# Substitutions in a minibinder against a sirtuin-type protein

Our target was a deacetylase sirtuin-type domain-containing protein from Coriobacteriia.

Target sequence: METAKAVRIGRALAEADLVIIGASNGLDMAEGLNLFCADAHFQEAYGDLAQADGIGCILQGLASPDASVRRRWAERFHQKEYLEYEPGSLMNGLRRLTEHADTFVVTCNIDGHFARAGFDEERVLETEGGHAHVG

Starting binder: MEEVKKILEKIKEKNKDIYDKLVKLGEEDKPIFLPKGDDLYLVFIDKEGKIDGDKDKGDIYISSIEDLKEVLKVMFN

Co-folded model of the target and the binder:
Amino acid sequence: METAKAVRIGRALAEADLVIIGASNGLDMAEGLNLFCADAHFQEAYGDLAQADGIGCILQGLASPDASVRRRWAERFHQKEYLEYEPGSLMNGLRRLTEHADTFVVTCNIDGHFARAGFDEERVLETEGGHAHVG
Amino acid sequence: MEEVKKILEKIKEKNKDIYDKLVKLGEEDKPIFLPKGDDLYLVFIDKEGKIDGDKDKGDIYISSIEDLKEVLKVMFN
């Protein structure tokens, strides 16, 4: 994006009364959360469960046909990705950029990061059933 | 189109005022606000309920993480 265009967009955003945010898994990946692979974060946060349950990525654990596995992985996911989450510069920047305006979020992400970054939960729609659910 | 209608109904249940604004913008015909394979969308709406910005396409929203980073850079750096 050209600097001049970015300035025009930033000015228009500063004058907005309502901002609509649509977010997908690319936002999570930009913050280092990848549900689809066994990266360093997966090994550090889930390695014990991964070995015990024979699971190779977060989404596989959350979507397991075994209800006890699903519950165990959902509990770990909530602990690691919601309760322990600290918003990074990207999410904090997004909040700062939009905090002047009424903001509504439509997200397919299941981690609750928007709420942890200070977005009003009444104005966040989680289309995949929320951070305790896998669709 | 069926998926868009289902999400619009969820928005209506969650926040009717937002639903009414999206219908006014013609969201039924354009799934602009739905998460899909793209990273992020931001759409800006002025106090009259109209999209504000340059009439050229693409000046009225942010449509990628890379574009968001550039806007953050110019606004806060």

All the structures and binding effects that follow are predictions, and none was measured.

## 1. D52I

We began in a binder loop, where Asp52 sat near the like-charged Glu15 of the target. With D52I, the modelled interface improved greatly, and this mutant became the baseline. Ile52 packed against the target's Ala12, Glu15 and Ala16, so it probably both relieved a repulsion and covered a small nonpolar patch.

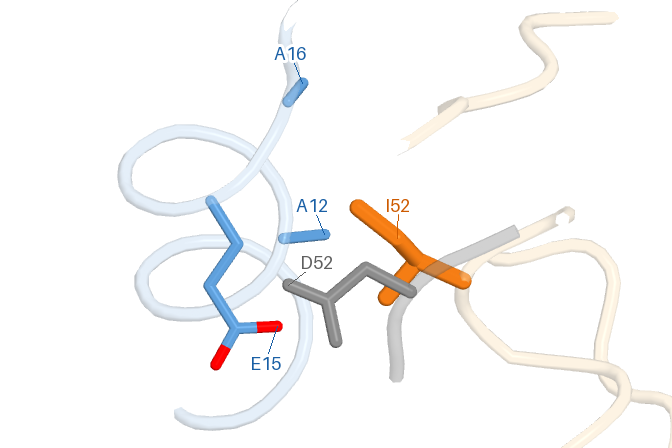
D52I beside the target's Ala12, Glu15 and Ala16, with the old side chain gray, the new one orange and target residues blue. Throughout, dashed lines are the polar contacts of just the one model drawn; only those that persist from model to model count as bonds in the text.

## 2. D38Q/I52E

Next, D38Q/I52E changed that isoleucine along with loop residue Asp38, whose backbone hydrogen-bonded to the target's Gly26. The modelled interaction got weaker. Gln38 bonded to the target's Ser24 instead, and Glu52 touched only Ala12. Returning an acid to this patch is a plausible cause, though the two substitutions were not separated.

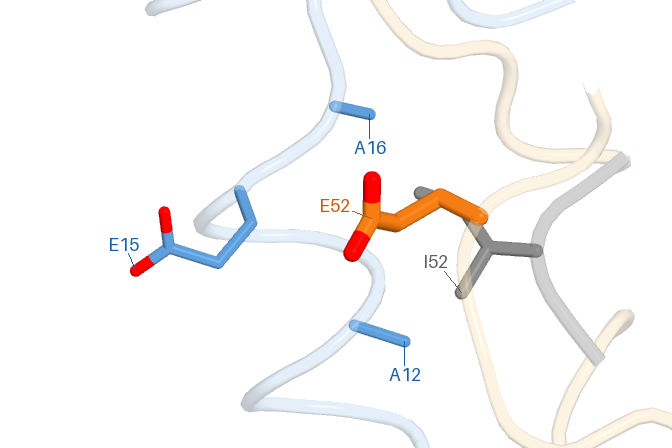
I52E with the target's Ala12, Glu15 and Ala16.

## 3. K10V/L68I

K10V/L68I altered two binder helices: Lys10, in the first, lay against the target's Leu125, and Leu68, in the third, against Leu90 and Leu94. Here the modelled interface deteriorated sharply. Val10 had no lasting contact, and Ile68 only grazed the two leucines. Either loss could have mattered, since these β-branched side chains apparently reached the target less well.

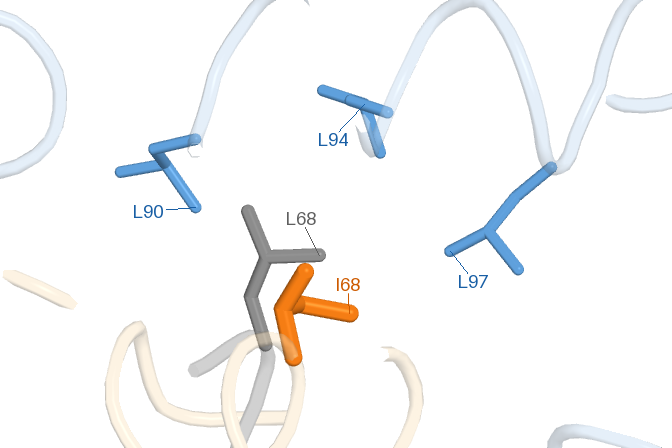
L68I with the target's Leu90, Leu94 and Leu97.

## 4. D46N

D46N removed the charge from a binder loop residue that brushed the target's Glu15 and Asp17. The modelled interaction was essentially unchanged, and the baseline stayed. Asn46 remained just as peripheral, perhaps too far from those acids for neutralizing it to help.

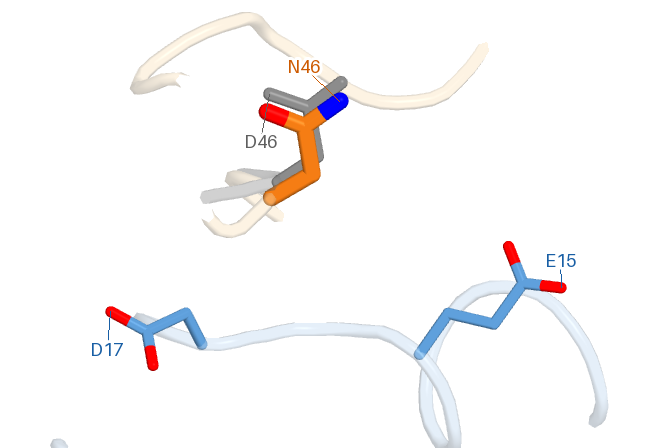
D46N with the target's Glu15 and Asp17.

## 5. N15W

Now take Asn15, in the loop after the binder's first helix, which touched the target's Phe104 and hydrogen-bonded to the Glu122 backbone. N15W made the modelled interaction much weaker. The tryptophan kept both contacts and added the target's Arg123, Val124 and Leu125. However, the binder's Ile11 lost Phe104, and its Lys14 lost Glu121 and Glu122, suggesting that the large ring displaced its neighbors.

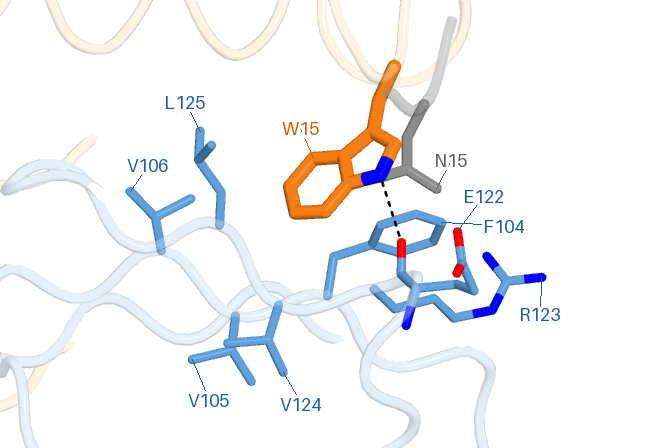
N15W among the target's Phe104, Val106 and Glu122 through Leu125.

## 6. F76S

Near the end of the binder's third helix, Phe76 rested on the target's Arg96 and Leu97. After F76S, the modelled interface deteriorated. Serine made no persistent contact, presumably being too small and polar to cover the leucine and the arginine's hydrocarbon stem.

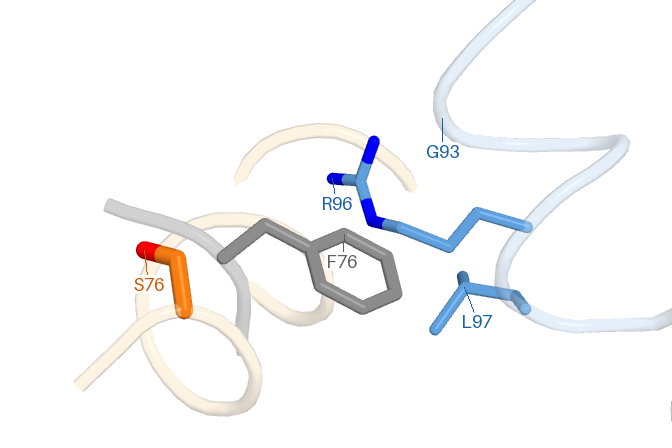
F76S with the target's Gly93, Arg96 and Leu97.

## 7. D39Q/Y41F

D39Q/Y41F involved the binder's loop residue Asp39 and strand residue Tyr41, whose backbones bonded to the target's Ser24 and Gly22, respectively. Together they weakened the modelled interaction. Phe41 kept its bond, while Gln39 still bonded to Ser24 but no longer backbone to backbone. That slip may have been the cost, although neither substitution was tested alone.

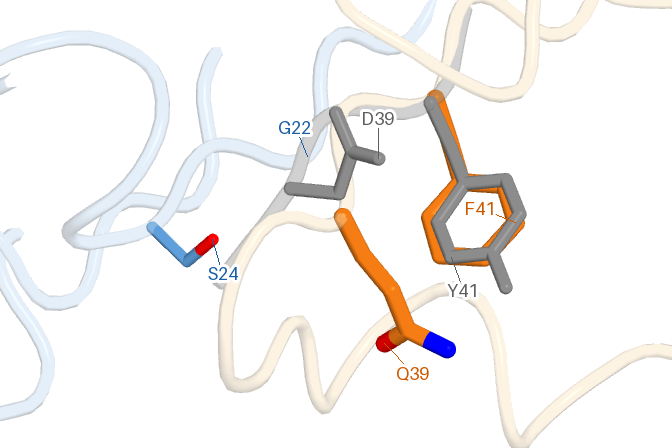
D39Q/Y41F with the target's Gly22 and Ser24.

## 8. L68Y

With L68Y we returned to the binder leucine that packed on the target's Leu90 and Leu94. The modelled interface deteriorated. Tyr68 hydrogen-bonded to the backbones of both and also reached the target's Leu97, but the binder's Val71 lost its own contact with Leu97. Along with the earlier isoleucine, this suggests a site that suits leucine's particular shape.

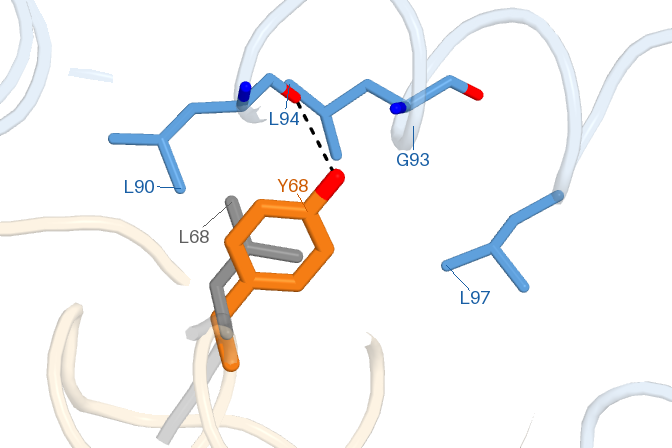
L68Y with the target's Leu90, Gly93, Leu94 and Leu97.

## 9. D59Q

Asp59, in a binder loop, formed a salt bridge with the target's Arg8. The substitution D59Q left the modelled interaction weaker. Glutamine scarcely met the arginine, and the missing charge attraction is the likely reason.

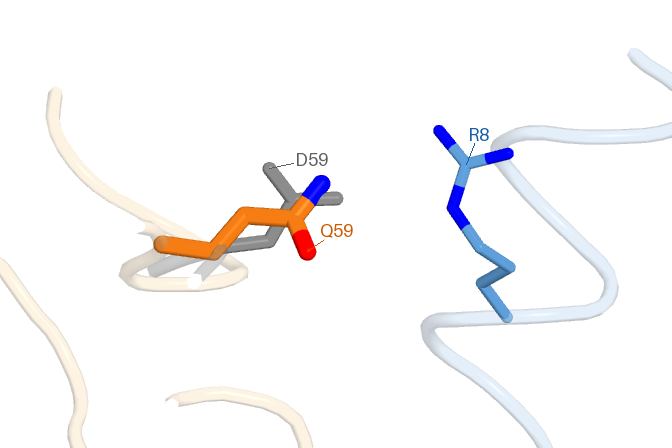
D59Q with the target's Arg8.

## 10. K21E/F44L

K21E/F44L combined substitutions in the binder's second helix and its strand. Lys21 had a salt bridge to the target's Asp17, while Phe44 covered Ala12, Leu13, Ala16 and Val19. A large deterioration of the modelled interface followed. Glu21 had no stable partner, and Leu44 no longer reached Ala16. Charge reversal near an acid and reduced nonpolar coverage could each have contributed.

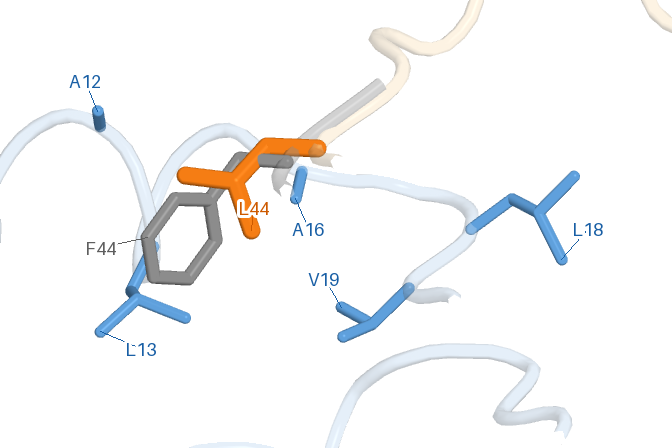
F44L with the target's Ala12, Leu13, Ala16, Leu18 and Val19.

## 11. E28I

What about a binder loop residue with no regular target contact, such as Glu28? With E28I, the modelled interface held about level, and we kept the baseline. Ile28 found no partner either, so the added hydrophobic surface apparently had nothing on the target to cover.

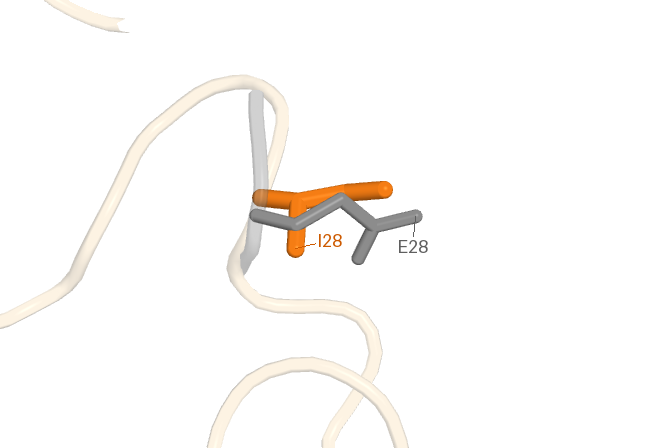
E28I, with no target residue near enough to draw.

## 12. G37I

Gly37, another binder loop residue, also lacked a consistent contact. The modelled interaction got weaker with G37I. Isoleucine only skimmed the target's Ser24, while the binder's Ile7, Lys14 and Ile45 each lost some packing. Possibly the loop needed glycine's backbone freedom, and restricting it shifted the fit elsewhere.

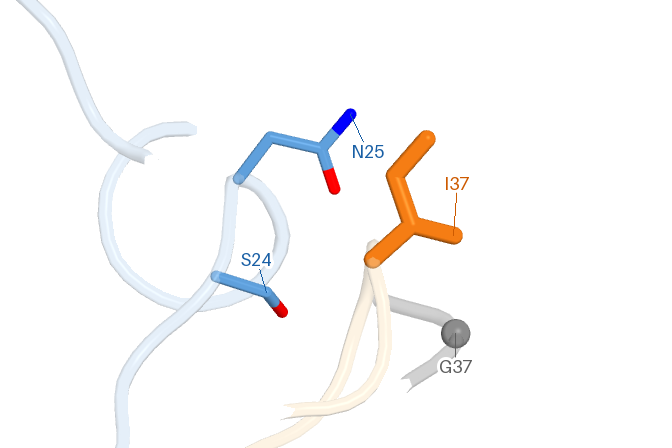
G37I with the target's Ser24 and Asn25.

## 13. Y41F/L72I

In Y41F/L72I, the binder's Tyr41, backbone-bonded to the target's Gly22, changed together with third-helix Leu72, which touched the target's Leu90, Gly93 and Leu97. The modelled interface improved, making this mutant the new baseline. Phe41 preserved the bond, and Ile72 kept Gly93 and Leu97 but left Leu90. Nearby, the binder's Met75 picked up the target's Gly10. These contacts do not clearly explain the gain, and neither substitution can be credited alone.

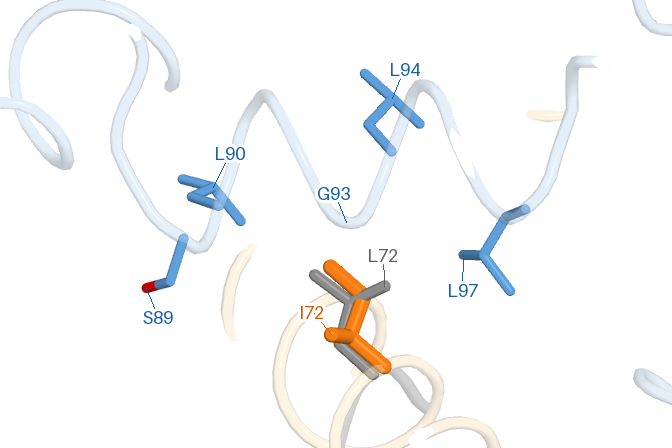
L72I with the target's Leu90, Gly93, Leu94 and Leu97.

## 14. F44L/F76L

F44L/F76L replaced two binder rings: Phe44, now on the target's Ile9, Leu13 and Val19, and Phe76, on Arg96 and Leu97. The result was a weaker modelled interaction. Leu44 traded Ile9 for Ala12, and Leu76 kept its partners and added Gly93, but the binder's Ile72 lost Leu97. Leucine may have filled these broad patches less fully, though we cannot apportion the effect.

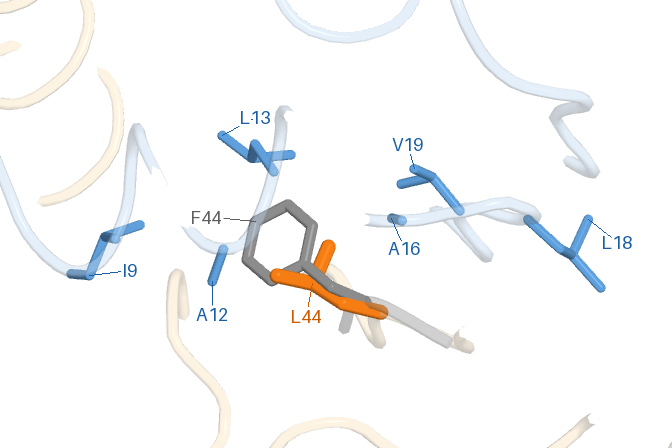
F44L with the target's Ile9, Ala12, Leu13 and Val19.

## 15. V43I

V43I enlarged a binder strand residue whose backbone paired with the target's Ile20. The modelled interface deteriorated. The pairing survived, but the binder's Ile32 came away from Ile20, and its Phe33 from the target's Val106. Perhaps the extra carbon nudged their loop aside.

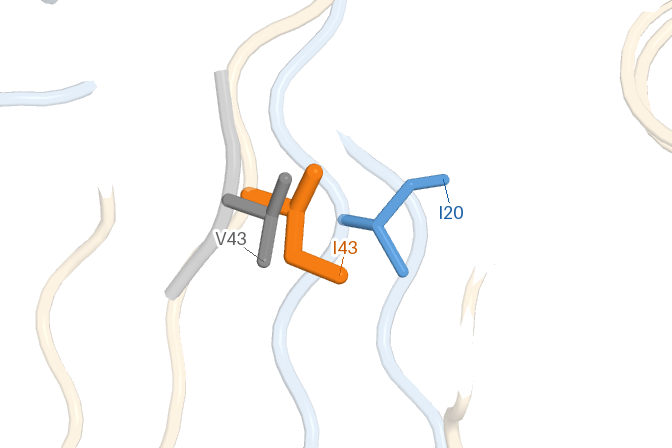
V43I with the target's Ile20.

## 16. D46N

We also saw D46N on the newer baseline, where the binder's Asp46 lightly touched only the target's Asp17. This time the modelled interaction got weaker, and the baseline stood. Asn46 made the same faint contact, so nothing local explains the result. Farther off, the binder's Ile32, Phe33 and Pro35 lost packing.

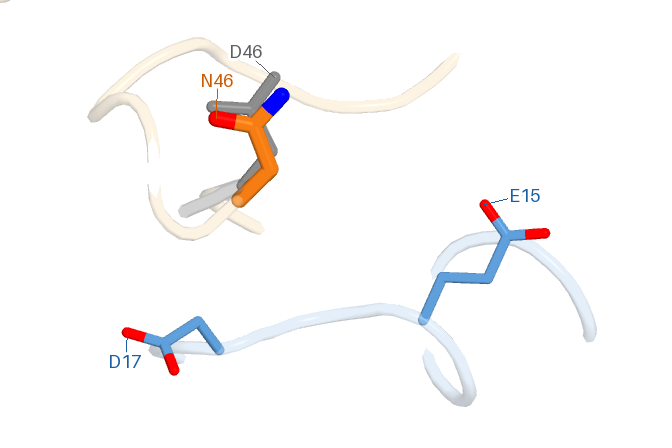
D46N with the target's Glu15 and Asp17.

## What the target wants from a binder

The best design was mutant 13, carrying Y41F/D52I/L72I, and its modelled interaction was much stronger than the starting binder's.

Final binder: MEEVKKILEKIKEKNKDIYDKLVKLGEEDKPIFLPKGDDLFLVFIDKEGKIIGDKDKGDIYISSIEDLKEVIKVMFN

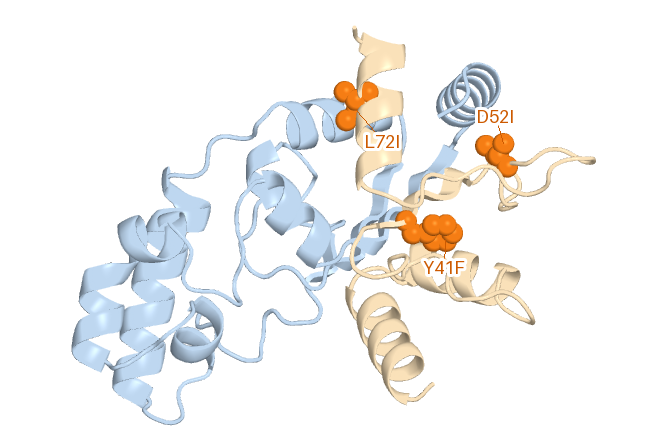
The final complex, with the target pale blue, the binder pale orange and the substituted side chains as orange spheres.

The predictions favor a binder strand whose backbone, at positions 41, 43 and 45, pairs with the target between Asp17 and Gly22. Valine was preferred to isoleucine at 43. Phenylalanine appeared to suit 44, over the target's Ile9, Leu13 and Val19, though it was never replaced alone.

Around that strand, they favor well-fitted nonpolar side chains: the binder's Ile52 near the target's Ala16, Leu68 on Leu90 and Leu94, and Phe76 on Arg96 and Leu97. Phe41 and Ile72 were supported only as a pair. Among the binder's polar residues, they favor an acid at 59 for the target's Arg8 and a compact asparagine at 15 beside Phe104.

The predictions argue against an acid at binder position 52, bulk at 15, 37 or 68, and a small polar residue at 76. Extra contacts were no guarantee of a stronger modelled interaction, especially when neighboring residues lost theirs.